# Mutating a nanobody against thioredoxin

The target is thioredoxin from Actinomycetes: MSDHATVTVTDDSFQDDVVSSNKPVLVDFWATWCGPCKMVAPVLEEIAKDHGDALTIAKLDVDANPETARAFQVTSIPTLILFQNGEATKRIVGAKSKSALLRELDGVV

The starting binder is a nanobody (VHH): QVQLVESGGGLVQPGRSLRLSCAASGYTSDILQMAWYRQAPGKQRELVASISRSGSTYYADSVKGRFTISRDNGKNTVYLQMNSLKPEDTAVYYCNVNYGQYWGQGTQVTVSS

This is the structural model for those sequences.
Amino acid sequence: MSDHATVTVTDDSFQDDVVSSNKPVLVDFWATWCGPCKMVAPVLEEIAKDHGDALTIAKLDVDANPETARAFQVTSIPTLILFQNGEATKRIVGAKSKSALLRELDGVV
Amino acid sequence: QVQLVESGGGLVQPGRSLRLSCAASGYTSDILQMAWYRQAPGKQRELVASISRSGSTYYADSVKGRFTISRDNGKNTVYLQMNSLKPEDTAVYYCNVNYGQYWGQGTQVTVSS
């Protein structure tokens, strides 16, 4: 794995990336056409830098990976889903500030 | 709504085998991942094995080499072949779909002399 702050996940790699992780994984469901997704991206990079020992930040492009987006019923983006021990445990819909995201992740980071 | 029904649990002696089955019914077109978790008395539920739609698998270290997960996508059924069973495998085993989205009621596996 590169030492770059976030991980790209795909329909094909999703199980391995999420289930094999020994840390919680926060998955950002995004698309290139999504303005609010672009505003959230630097916030997520900052959280990955600050809290990478406790949490993995992953990104999934919904246009390229529709199977996973459909299975989690992602109907608007950005949507963030937190996975712990192989289970989805929290869903955060819409663009949020860093402080709001960290509040949602209380107990994890 | 997906409904999950487990079967195949029971009481067996150490060293023996069991095969668990879990059939999914209802709205099944969005099933990606199927998995088995287990929970022993007084312990947290733990992931045992997981399988993607394409057949990629994951196993907890405690069961690698002894357990095999498989699925039949035509029947929306997941199986857990449990060989060389040990007393520490005693637990309620739960079928799971899509990373915690749907759960079965569980089936008891007891490994005892």

The site comprises two helical stretches of the target, Phe14 to Ser20 and Glu67 to Phe72, plus the strand and loop residues from Phe83 to Ala88. Numbering is sequential along each chain and follows no antibody scheme. All structures and binding outcomes here are computed predictions, with no measurements behind them.

Trial 1. Tyr99→Pro changes a CDR3 residue that lies against target Phe14, Gln15, Val19, Phe72, Phe83 and Gly86, and forms a backbone hydrogen bond with Ala88. Predicted binding is far weaker, so the starting design stays. The variant has no reliable placement on the target. Proline probably cannot fill this largely hydrophobic pocket, and it also constrains the backbone.

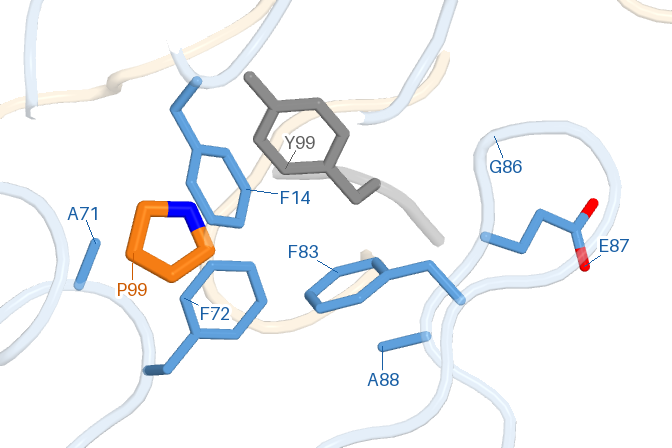
Tyr99→Pro is overlaid on the earlier pose near target Phe14, Phe72 and Phe83, with the old side chain gray, the new one orange and target residues blue. Only one of the repeated predictions is pictured each time, with dashes for its possible hydrogen bonds; some don't hold up in repeat predictions, and the text doesn't count them.

Trial 2. Arg53→Val, in CDR2, removes a positive charge close to the target's likewise positive Arg70. The mutation is dropped, as predicted binding is much weaker. No dependable complex emerges. Relieving repulsion might seem helpful, but the arginine may offer something valine cannot, such as reach toward target Glu67.

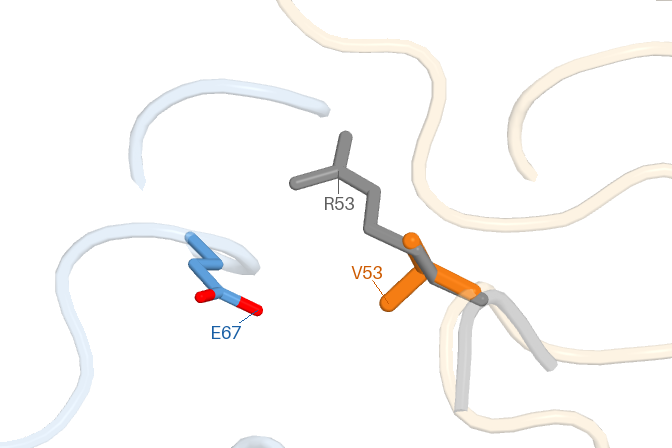
Arg53→Val is shown with target Glu67.

Trial 3. Tyr58→Ile replaces a CDR2 ring resting against target Val19 and Ser20. Predicted binding is stronger, and this becomes the best design so far. Ile58 contacts Gln15 and Val19, while binder Ser52 loses its packing against Gln15 and binder Tyr99 its contact with Gly86. A compact, branched hydrocarbon may fit this helix surface better than a broad ring.

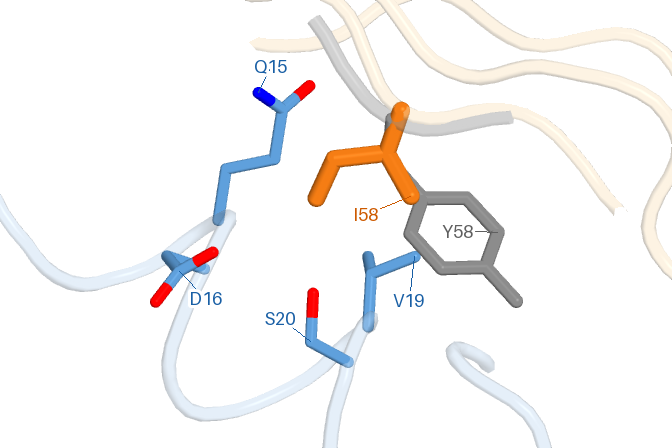
Tyr58→Ile is shown with target Gln15, Asp16, Val19 and Ser20.

Trial 4. Leu32→Ile reshapes a CDR1 side chain that now touches target Glu67 and Ala71. The result is stronger predicted binding, so Ile32 is carried forward with Ile58. It sits against Ala71, and binder Tyr99 regains Gly86. Size and hydrophobicity hardly change, which suggests that branching nearer the backbone gives a better fit.

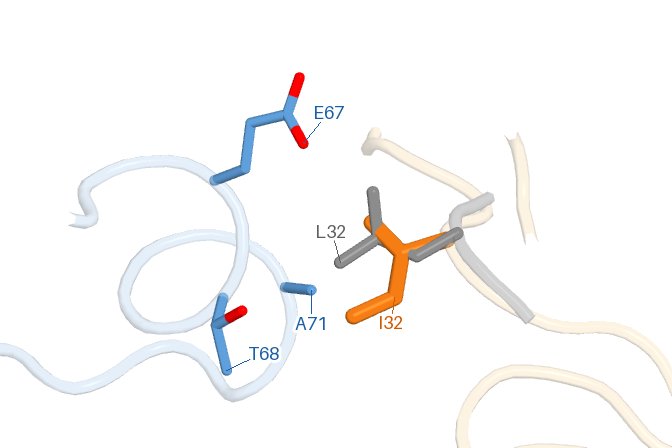
Leu32→Ile is shown with target Glu67, Thr68 and Ala71.

Trial 5. Arg53→Ser alters a residue that, in the best design so far, forms a salt bridge with target Glu67. Predicted binding becomes far weaker, and arginine stays. The docking is uncertain. Serine is polar but, like valine, short and uncharged, so the lost ion pair is a likely cause.

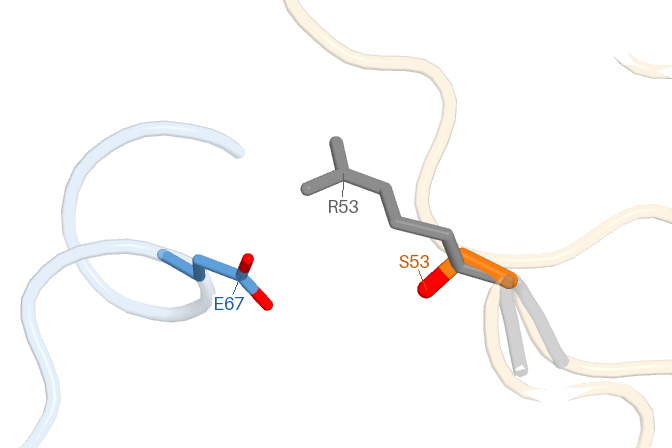
Arg53→Ser is overlaid on the earlier pose beside target Glu67.

Trial 6. Arg53→Lys puts a different basic group opposite the same salt-bridge partner, target Glu67. Predicted binding is about the same, and the mutation is not adopted. Lysine preserves the bridge. Together with valine and serine, this suggests that the position needs a long, positive side chain, though not necessarily arginine.

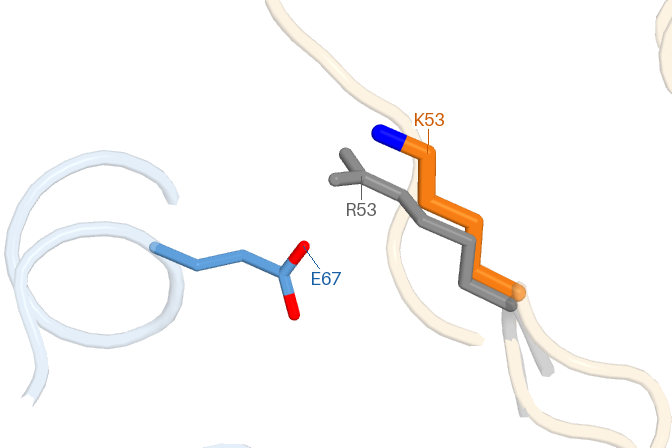
Arg53→Lys is shown with target Glu67.

Trial 7. Tyr99→Leu exchanges the CDR3 ring whose pocket now also includes target Val18. With much weaker predicted binding, the variant is set aside. Its position on the target is unresolved. Leucine is hydrophobic and has an ordinary backbone, so this result and proline's together point to a need for the ring's size and flat shape.

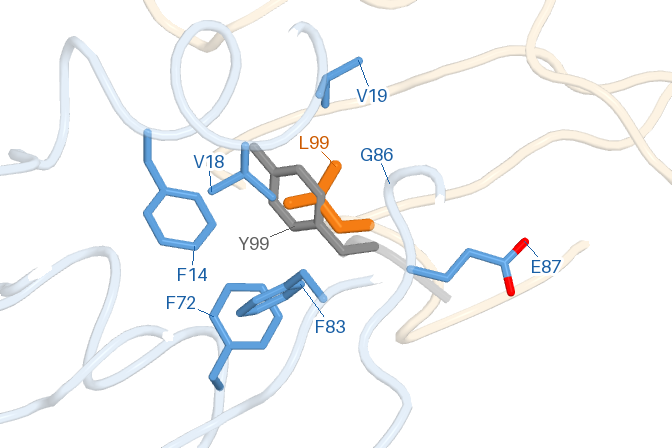
Tyr99→Leu is shown with target Phe14, Val18, Val19, Phe72 and Phe83.

Trial 8. Tyr102→Val shrinks a CDR3 residue that only grazes target Gln73. Predicted binding comes out stronger, and Val102 joins Ile32 and Ile58 in the best design so far. The valine makes no lasting contact with the target, so contacts do not explain the gain. An effect on the loop's shape is possible.

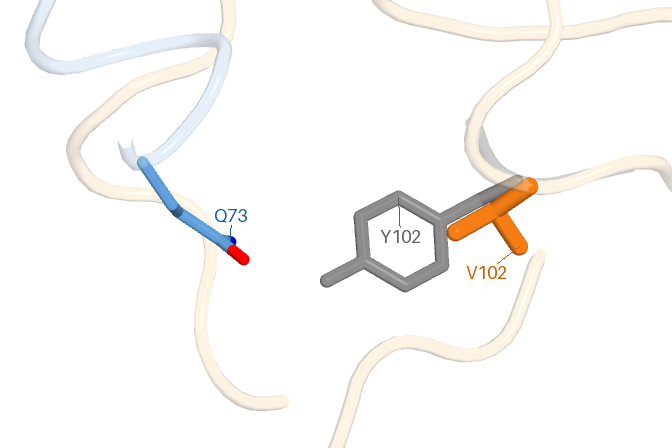
Tyr102→Val is shown with target Gln73.

Trial 9. Ser56→Tyr enlarges a CDR2 residue whose backbone hydrogen-bonds to target Gln15. Far weaker predicted binding follows, and serine is kept. The model finds no convincing arrangement of the two proteins. A bulky ring may crowd the helix or distort the loop that holds Gln15.

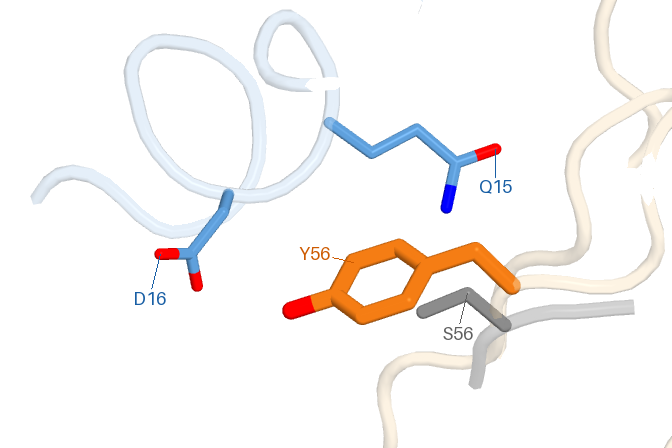
Ser56→Tyr is shown with target Gln15 and Asp16.

Trial 10. Ile51→Glu brings a charge to another CDR2 residue that bonds to target Gln15 through its backbone. Predicted binding barely changes, leaving isoleucine in place. The hydrogen bond survives, although binder Ile32 loses a contact with Glu67 that it makes in the best design so far. The side chain at 51 probably contributes little to the interface.

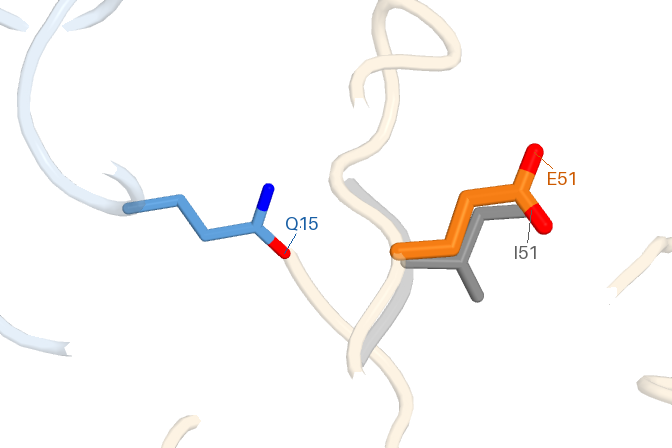
Ile51→Glu is shown with target Gln15.

Trial 11. Ser50→Asp replaces a CDR2 serine whose hydroxyl hydrogen-bonds to target Gln15. This is far weaker in predicted binding and is discarded. No trustworthy binding geometry remains. Aspartate is larger, charged and unable to donate the hydroxyl's hydrogen bond, and any of these differences could disturb the fit around Gln15.

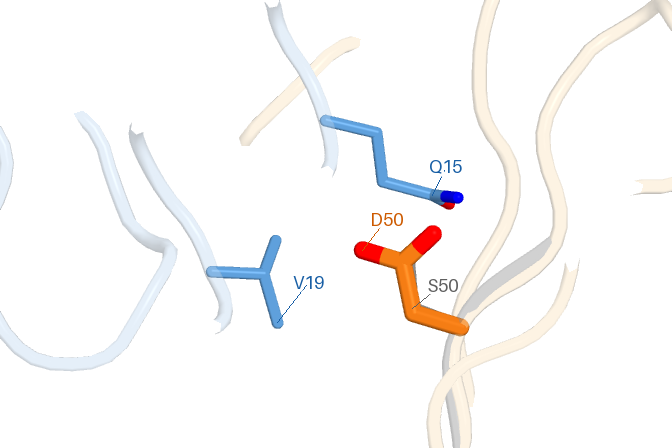
Ser50→Asp is overlaid on the earlier pose beside target Gln15 and Val19.

Trial 12. Ile51→Leu returns to the CDR2 residue that meets target Gln15 with its main chain. Predicted binding stays roughly level, and the best design so far is unchanged. The bond persists with leucine as it does with glutamate, supporting the idea that the backbone does the work here.

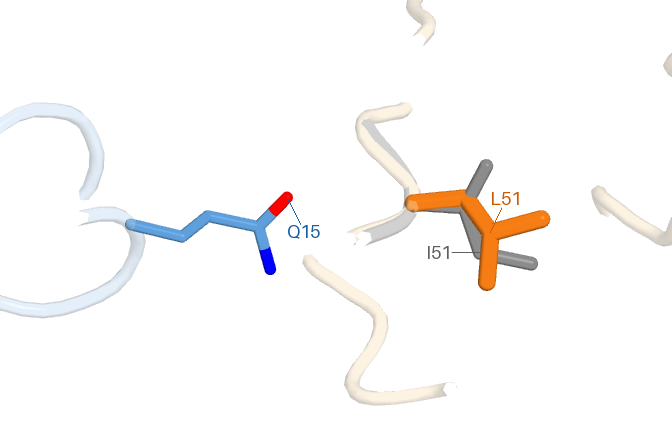
Ile51→Leu is shown with target Gln15.

Trial 13. Ser56→Ala removes the hydroxyl from a residue whose backbone bonds to target Gln15. There is little difference in predicted binding, so serine remains. Alanine keeps the backbone bond. Given the tyrosine result, small size seems to matter more here than a hydroxyl.

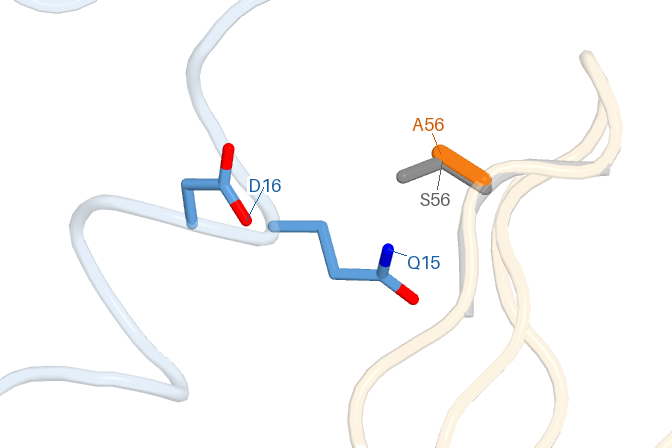
Ser56→Ala is shown with target Gln15 and Asp16.

Trial 14. Tyr99→Pro is tried again, now alongside Ile32, Ile58 and Val102, with the tyrosine still in its pocket and bonded to the backbone of target Ala88. Predicted binding is once more far weaker, and tyrosine stays. The complex is again poorly defined, so the gains elsewhere apparently cannot make up for the ring.

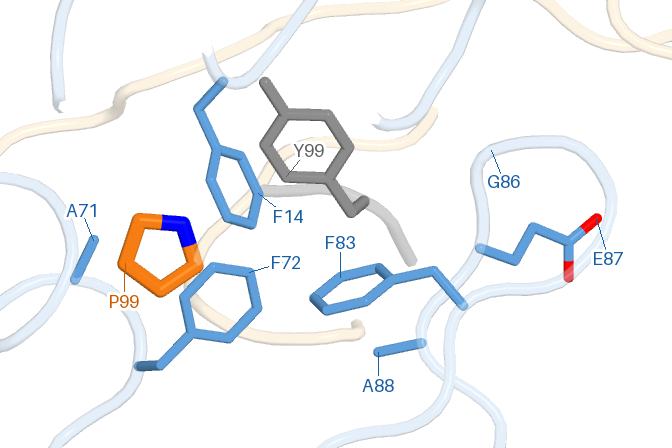
Tyr99→Pro is overlaid on the earlier pose among target Phe14, Phe72, Phe83 and Ala88.

Trial 15. Asp30→Gly strips away a CDR1 side chain that leans against target Arg70. Weaker predicted binding rules the mutation out, though the loss is more moderate than with proline at 99. Glycine only brushes Ala71. Losing an acidic group beside Arg70 probably contributes, and the loop may also become more flexible.

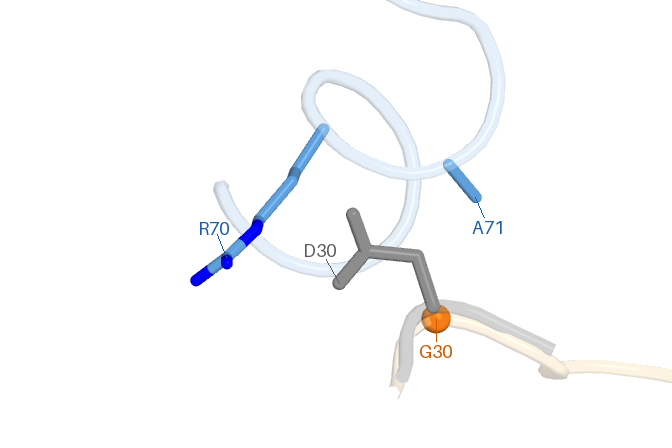
Asp30→Gly is shown with target Arg70 and Ala71.

Trial 16. Asn98→Phe places a ring at a CDR3 position in light contact with target Ala71 and Phe72. Predicted binding is much weaker, and asparagine is retained. Phe98 presses against Ala71 and the nanobody shifts. Binder Arg53 gains a salt bridge with Asp12, and binder Ser56 a hydrogen bond with Asp16. However, binder Ile32 leaves Ala71, while the framework's Tyr37 loses its bond to the Asn85 backbone and its Arg45 the salt bridge with Glu87. The ring seems to wedge the binder out of a better fit.

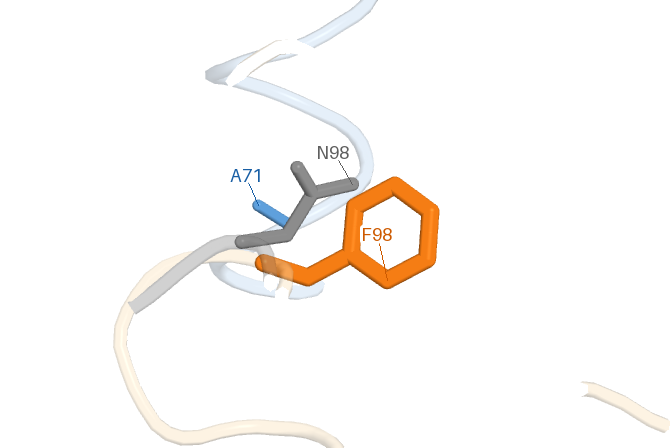
Asn98→Phe is shown with target Ala71, with the old binder overlaid on the new pose.

The best design overall is that of trial 8, carrying Leu32→Ile + Tyr58→Ile + Tyr102→Val. Its predicted binding is far stronger than the starting design's, and its interface is modelled with confidence.

Its sequence is: QVQLVESGGGLVQPGRSLRLSCAASGYTSDIIQMAWYRQAPGKQRELVASISRSGSTIYADSVKGRFTISRDNGKNTVYLQMNSLKPEDTAVYYCNVNYGQVWGQGTQVTVSS

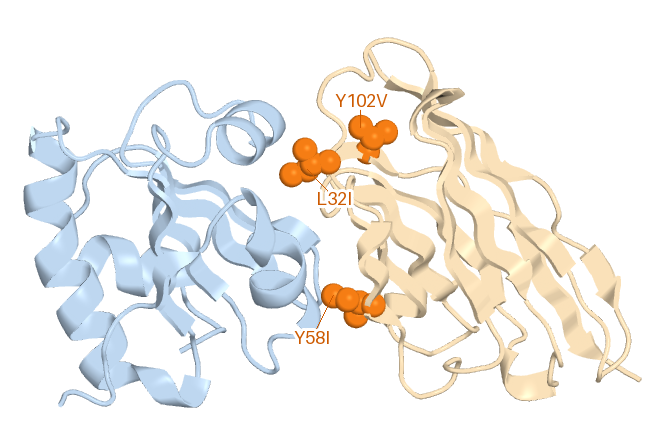
The final complex shows the target in pale blue and the binder in pale orange, with side chains that differ from the start as orange spheres.

Against this target, the predictions favor tyrosine at binder position 99, filling the pocket around target Phe14, Val18, Val19, Phe72 and Phe83, and arginine or lysine at 53 to pair with target Glu67. They also favor a CDR2 that holds target Gln15 through the Ser50 hydroxyl and the backbones of 51, 52 and 56. Position 56 does best small, whereas 51 tolerates quite different side chains.

Around this core, isoleucine suits binder positions 32 and 58, against target Ala71 and Val19 respectively, aspartate suits 30 beside target Arg70, and valine is preferred to tyrosine at 102. Binder Tyr37, Arg45 and Trp103 meet the target's Asn85 to Glu87 stretch, and binder Gln101 bonds to the Ala71 backbone, but their importance is untested. The predictions argue against proline or leucine at 99, short neutral residues at 53, aspartate at 50, glycine at 30, and bulky rings at 56 or 98.